# Minibinder design against bacterial small ribosomal subunit protein bS20

Target, bS20: MPVTKTAKRALRVSTRKQKNNARIKSNLEAALRIAKSSRAKDSIKTAASLADRAVKTGLIKKNKASRIKSSLSHLSKAK

Starting binder, 72 residues: SRIRAYRRRIRINSRMIRILERMIRRIERRLEAGGDSRALRRRKLRLIARHFDLIMEDEDLKDELEDLIDAQ

Predicted complex (target, then binder):
């Protein structure tokens, strides 16, 4: 089967996104861990922002980001 | 050319990503060695947020470069 210009581009993009998704996933997980342990307002805000941005990149779905943000809101209010 | 400009921006961005990854790893080692502090965790989080920004910019730049190349 011949390799098309479109197929070669798709492979490059897919490979790149796979690597970057792993980096972003690691970032989001670390941010959530820091927010949970610290309960600091700025840490919670940053983790929520990263969850929203992860939806934009396709790493997580919108419903998952909403659940994450709800959990983060609970941390802030538990003071 | 525009292609050359995009390649230059991508190289700069990739270098910044590598620098941030080294800084994050250095902080992680300090946290594991018992140097855990609120300030150190906040610094790590700020670097993570910037790392996320640069990764997203890398994807945007490379997508735009692909479009420019395909248009030739």
């Amino acid at each position: 089967m011949p390799v098309t210009k479109t197929a070669k581009r798709a492979l490059r993009v897919s490979t790149r996104k796979q690597k970057n998704n792993a980096r972003i996933k690691s970032n989001l997980e670390a941010a959530l861990r820091i927010a949970k342990s610290s309960r600091a307002k700025d840490s919670i805000k940053t983790a929520a922002s990263l969850a929203d941005r992860a939806v934009k990149t396709g790493l997580i779905k919108k419903n998952k980001a909403s659940r994450i943000k709800s959990s983060l809101s609970h941390l802030s209010k538990a003071k | 050319s525009r292609i050359r400009a995009y390649r230059r921006r991508i190289r700069i961005n990739s270098r910044m990503i590598r620098i941030l990854e080294r800084m994050i790893r250095r902080i992680e080692r300090r946290l594991e060695a018992g140097g855990d502090s609120r300030a150190l965790r906040r610094r790590k989080l700020r670097l993570i947020a910037r790392h996320f920004d640069l990764i997203m910019e890398d994807e945007d730049l490379k997508d735009e470069l692909e479009d420019l190349i395909d248009a030739q």

The site ran along the target's helices, from a basic stretch (Arg9, Arg12, Arg16, Lys17), past Asn20, Arg23, Ile24 and Asn27, to a largely nonpolar patch (Ala31, Ile34, Thr46, Leu50) bordered by Arg53. The starting binder covered it with its second helix, while Glu21 on its first helix paired with target Arg23. All structures and binding outcomes here were computed, not measured. Each candidate was made from, and compared with, the best design so far, called the template.

1. I55V with E59Q was predicted to destabilize the complex greatly. Binder Ile55 had rested against target Asn20, Arg23 and Ile24, and the shorter valine no longer reached Arg23. Binder Gln59 kept the hydrogen bond to target Asn20 but, being neutral, lost the salt bridge to Lys17. Either loss could have contributed.

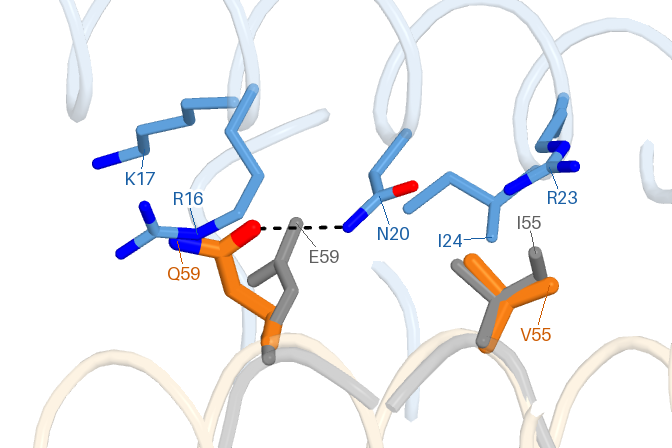
E59Q and I55V beside target Lys17, Asn20, Arg23 and Ile24, with old side chains gray, new ones orange and target residues blue. Only one of the repeated predictions is pictured each time, with dashes for its possible hydrogen bonds; the text follows the consensus of the predictions, so the two can differ.

2. K44R and E59L also brought a large predicted destabilization. Binder Arg44 still lay against target Ile34, but its positive charge sat near target Arg33, suggesting repulsion. Binder Leu59 touched target Arg16 and Asn20 without the glutamate's polar bonds. New salt bridges from binder Glu66 to target Arg9 and Arg16 evidently did not compensate.

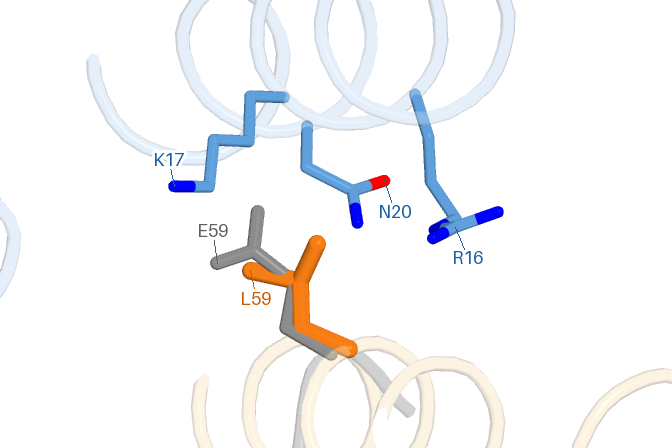
E59L beside target Arg16, Lys17 and Asn20.

3. R38Y, I48V and F52R together were predicted to destabilize the complex severely. The candidate could not be placed reliably on the target. In the template, binder Arg38 had no steady partner, Ile48 met target Asn27, and Phe52 sat among target Ile24, Leu50, Arg53 and Ala54. An arginine plausibly suited that nonpolar, positively bordered spot poorly.

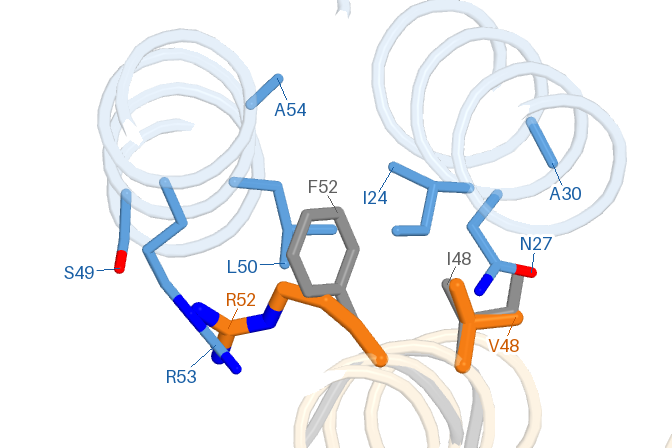
F52R and I48V laid onto the template's pose, near target Ile24, Asn27, Leu50 and Arg53.

4. For L45V, F52L and D58N, the prediction was again severe destabilization, with no dependable binding geometry. Binder Leu45 had filled the space by target Ala31, Ile34, Ser43 and Thr46, whereas binder Asp58 had only grazed target Arg16 and Asn20. Shrinking Leu45 and Phe52 at once may have removed too much packing.

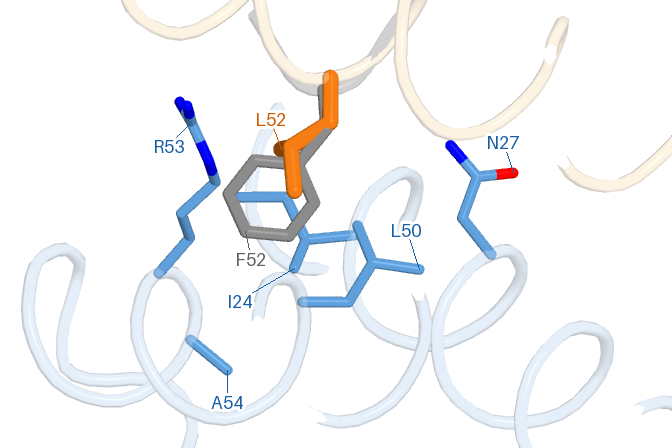
F52L beside target Ile24, Leu50 and Arg53.

5. I48L with D63R was predicted to leave stability about the same. Binder Leu48 added contact with target Ala30 and a backbone hydrogen bond to Asn27. Reversing the charge at binder position 63 broke its salt bridge to target Arg16, which paired with binder Glu66 instead. Binder Glu59 also lost its bridge to target Lys17. Gains and losses may have balanced.

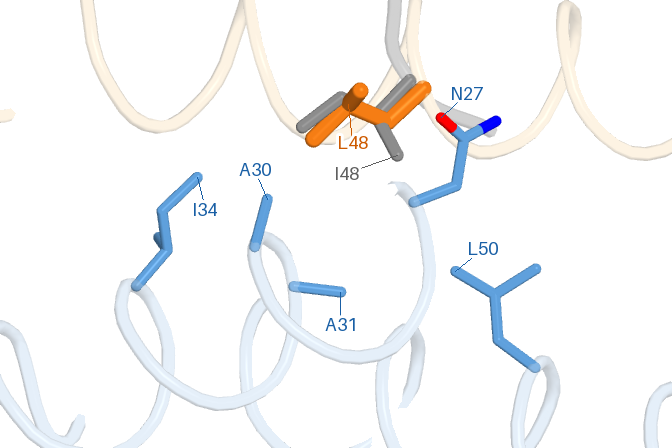
I48L beside target Asn27, Ala30 and Ala31.

6. E59K, K62L and E66K made little difference to predicted stability. Binder Lys59 lay along target Asn20, Ile24 and Thr57 and hydrogen-bonded to Asn21. Binder Leu62 kept the contact with target Arg16, but Lys66 disengaged, and the salt bridges of binder Asp63, Asp67 and Asp70 disappeared. With binder Asp58 now pairing with target Arg16, the original ion pairs appeared replaceable.

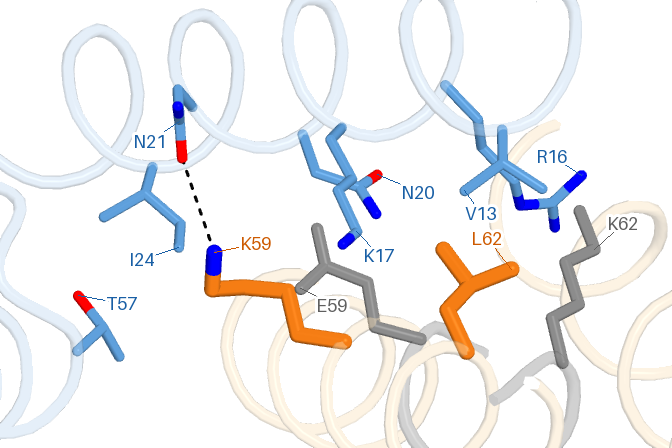
E59K and K62L beside target Arg16, Asn20, Asn21, Ile24 and Thr57.

7. R41Q with F52V was predicted to stabilize the complex, and this candidate replaced the starting design as the template. Binder Gln41 settled against target Ile34, which the arginine had only brushed. Binder Val52 kept target Leu50 and Arg53 while exchanging Ile24 and Ala54 for Asn27. Binder Ala49 gained a backbone hydrogen bond to target Arg53, and binder Met56 reached target Lys56. The smaller side chains may have let the helix seat better, though neither edit was tested alone.

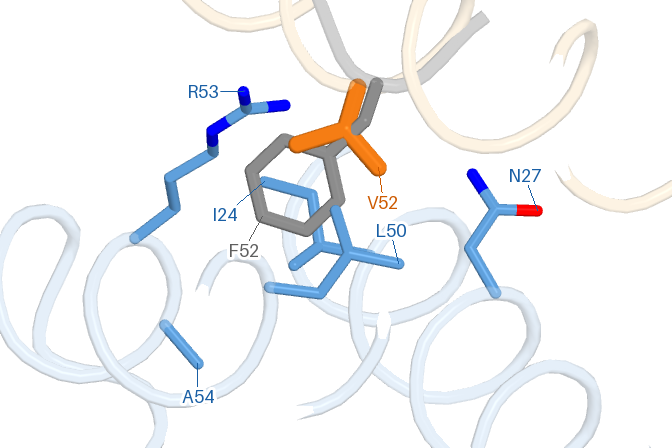
F52V beside target Ile24, Asn27, Leu50 and Arg53.

8. I48M and K62H were predicted neither to stabilize nor to destabilize the complex appreciably. Binder Met48 extended beyond target Asn27 to Ala30 and Ala31 and made a backbone hydrogen bond to Asn27. Binder His62 leaned on target Arg16 as the lysine had. The wider contact brought no evident benefit, and the template stayed.

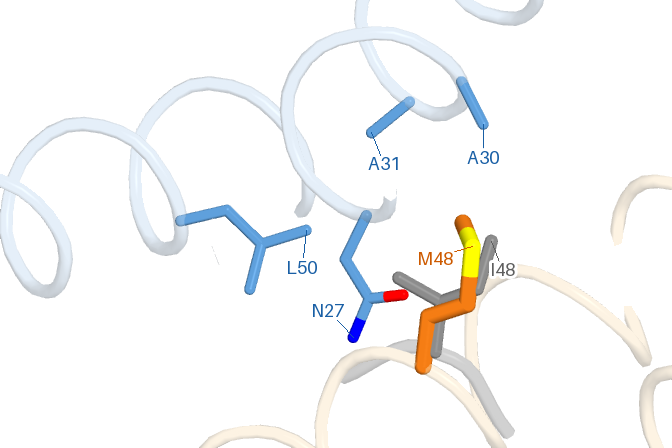
I48M beside target Asn27, Ala30, Ala31 and Leu50.

9. E21D, I48M and K62H together were predicted to destabilize the complex. Only E21D distinguished this candidate from the previous one, which implicated it in this background. Binder Asp21 still formed the salt bridge to target Arg23, but binder Ala49 lost its backbone bond to target Arg53. Holding the bridge with a shorter side chain may have shifted the binder.

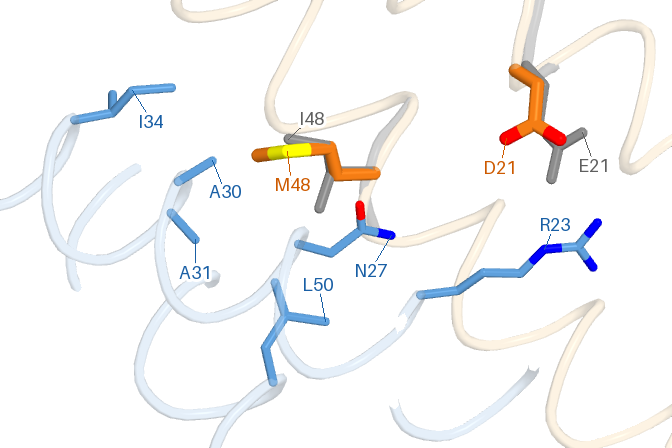
I48M and E21D beside target Arg23, Asn27, Ala30 and Ala31.

10. A49L, K62H and E64M were predicted to stabilize the complex, and all three entered the template. Binder Leu49 replaced the alanine's backbone bond with packing against target Leu50 and Arg53, and binder Ile48 also reached Leu50. Binder His62 stayed on target Arg16, while position 64 had no steady partner before or after. Better nonpolar cover of Leu50 was the likeliest explanation, although A49L was not isolated.

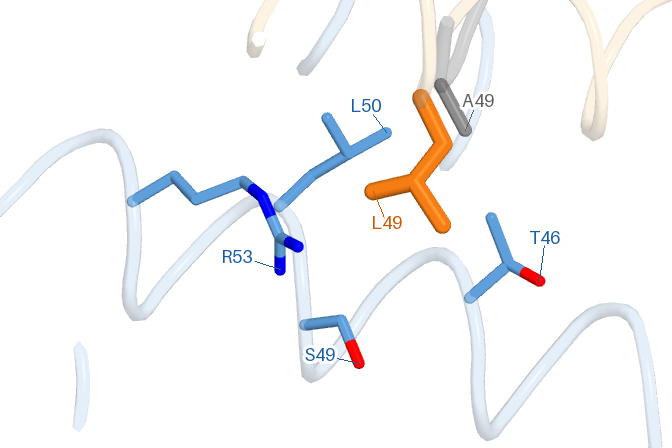
A49L beside target Thr46, Ser49, Leu50 and Arg53.

11. Destabilization was predicted for R42M with M56V. Binder Met42 touched target Asp42 and Ser43 but could not keep the arginine's salt bridge to that aspartate. Binder Met56 had spanned target Arg53, Lys56 and Thr57, whereas the short, branched valine reached only Lys56. Lost charge pairing, lost reach or both could have been responsible.

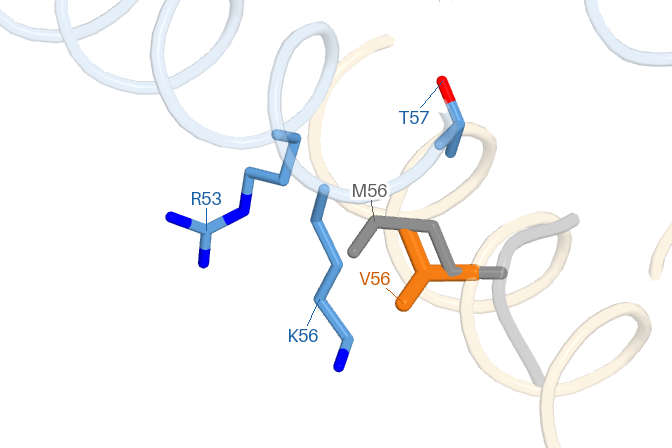
M56V beside target Arg53, Lys56 and Thr57.

12. Q41L and I69A left predicted stability essentially unchanged. Binder Leu41 met target Ile34 as the glutamine had, suggesting that the amide was dispensable, and binder position 69 remained without steady contact. Salt bridges from binder Asp63 and Glu66 to target Arg16 and Arg12 were lost at no apparent net cost.

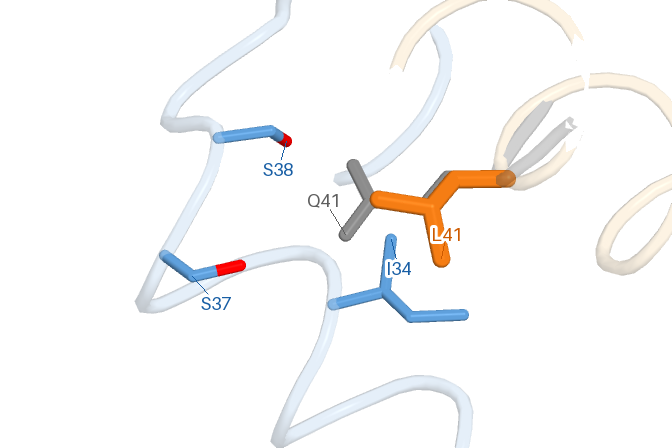
Q41L beside target Ile34, Ser37 and Ser38.

13. I48E with E59D was predicted to destabilize the complex. Binder Glu48 stayed on target Asn27, adding a backbone hydrogen bond, but left Leu50. Binder Asp59 kept the bond to target Asn20 and switched its salt bridge from Lys17 to Arg16. Since candidate 6 had tolerated even lysine at position 59, a charge beside the nonpolar patch seemed the likelier cause.

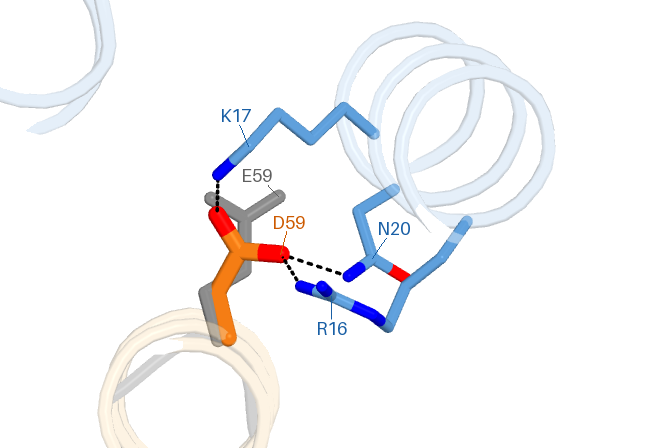
E59D beside target Arg16, Lys17 and Asn20.

14. With V52M and E66D, the complex was predicted to be about as stable as before. Binder Met52 held target Leu50 and Arg53 and traded Asn27 for Ile24, while binder Asp66 preserved the contacts with target Arg9 and Arg12. Among other shifts, binder Arg38 took over from Arg42 in pairing with target Asp42.

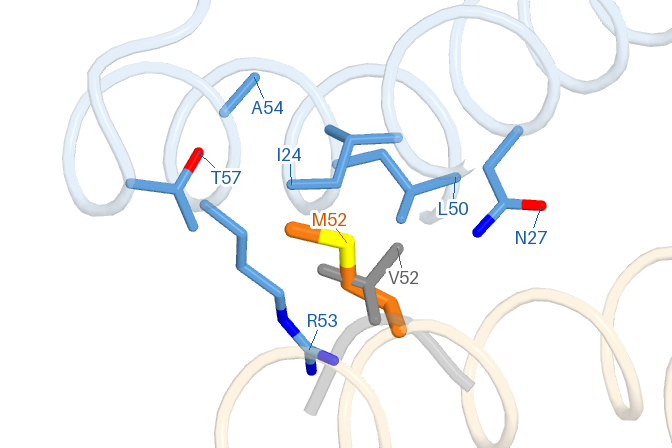
V52M beside target Ile24, Asn27, Leu50 and Arg53.

15. L49M, D53L and I55N were predicted to destabilize the complex sharply. Binder Met49 kept target Leu50 but moved from Arg53 to Ser49, and binder Leu53 could not form the aspartate's salt bridge with target Arg53. Binder Asn55 hydrogen-bonded to target Arg23 but gave up the isoleucine's packing, and binder Glu59 lost its bond to target Asn20. The middle of the interface had probably loosened in several places.

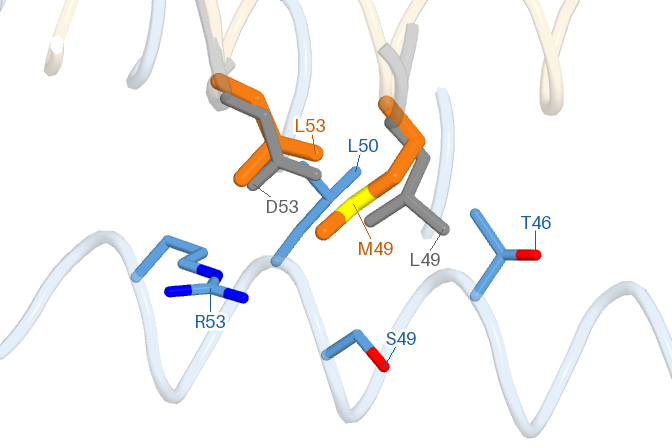
L49M and D53L beside target Ser49, Leu50 and Arg53.

16. Q41R with L45Y gave a large predicted destabilization. Binder Arg41 once more only skimmed target Ile34. Binder Tyr45 retained the leucine's partners and added a hydrogen bond to target Ser43, so the contacts hardly explained the size of the effect. The ring may have crowded the patch, or the restored arginine may have fitted poorly.

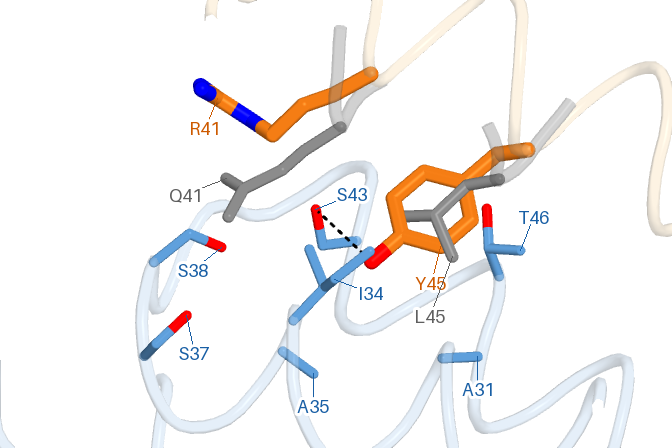
L45Y and Q41R beside target Ala31, Ile34, Ser43 and Thr46.

17. L49I and D70F were predicted to have no clear effect on stability. Binder Ile49 kept target Leu50 and Arg53 and added Thr46. Binder Phe70 still lay against target Arg9, without the salt bridge, again suggesting that individual ion pairs at this end mattered little.

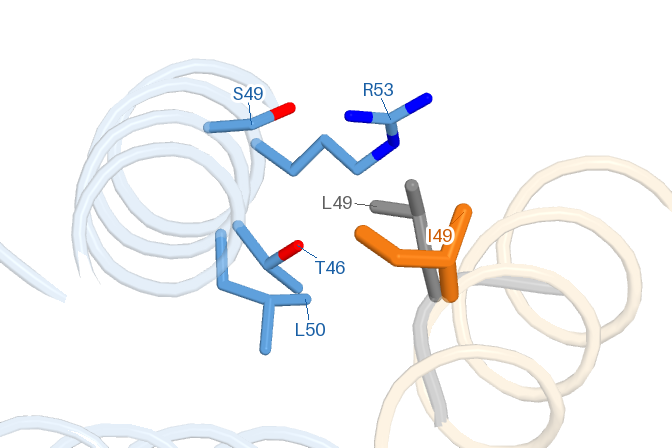
L49I beside target Thr46, Leu50 and Arg53.

The best design overall was candidate 10, which carried R41Q, A49L, F52V, K62H and E64M and was predicted to form a more stable complex than the starting binder.

Final binder: SRIRAYRRRIRINSRMIRILERMIRRIERRLEAGGDSRALQRRKLRLILRHVDLIMEDEDLHDMLEDLIDAQ

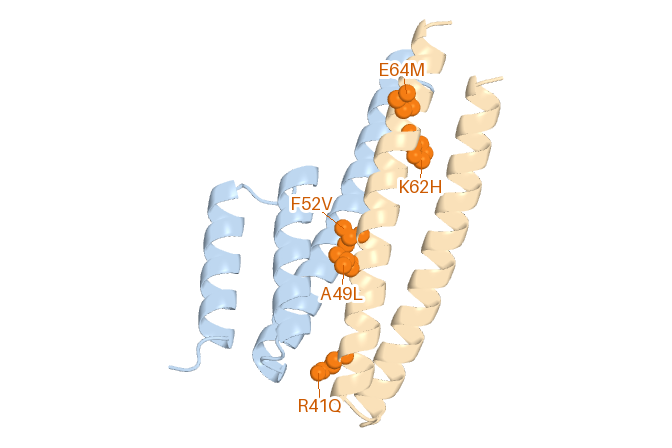
The final complex, with the target pale blue, the binder pale orange and side chains that differ from the start as orange spheres.

The predictions favored a binder helix with a mostly aliphatic central face: Leu45 against target Ala31 and Ile34; Ile48, Leu49 and Val52 around target Leu50; Ile55 on target Ile24; and a long Met56 reaching target Thr57. Neutral glutamine or leucine suited binder position 41. Leucine or methionine at 48, isoleucine at 49 and methionine at 52 were tolerated. Around this face, the favored design paired binder Glu21 with target Arg23, binder Arg42 with target Asp42, and binder Asp53 with target Arg53. The binder's acidic end, facing the target's basic stretch, was more forgiving.

The predictions disfavored binders with aspartate at 21, arginine at 44, a charge at 48 or 52, valine or tyrosine at 45, valine or asparagine at 55, or valine at 56. Apart from E21D, these edits were never separated from their companions, so they remained suspects rather than established causes.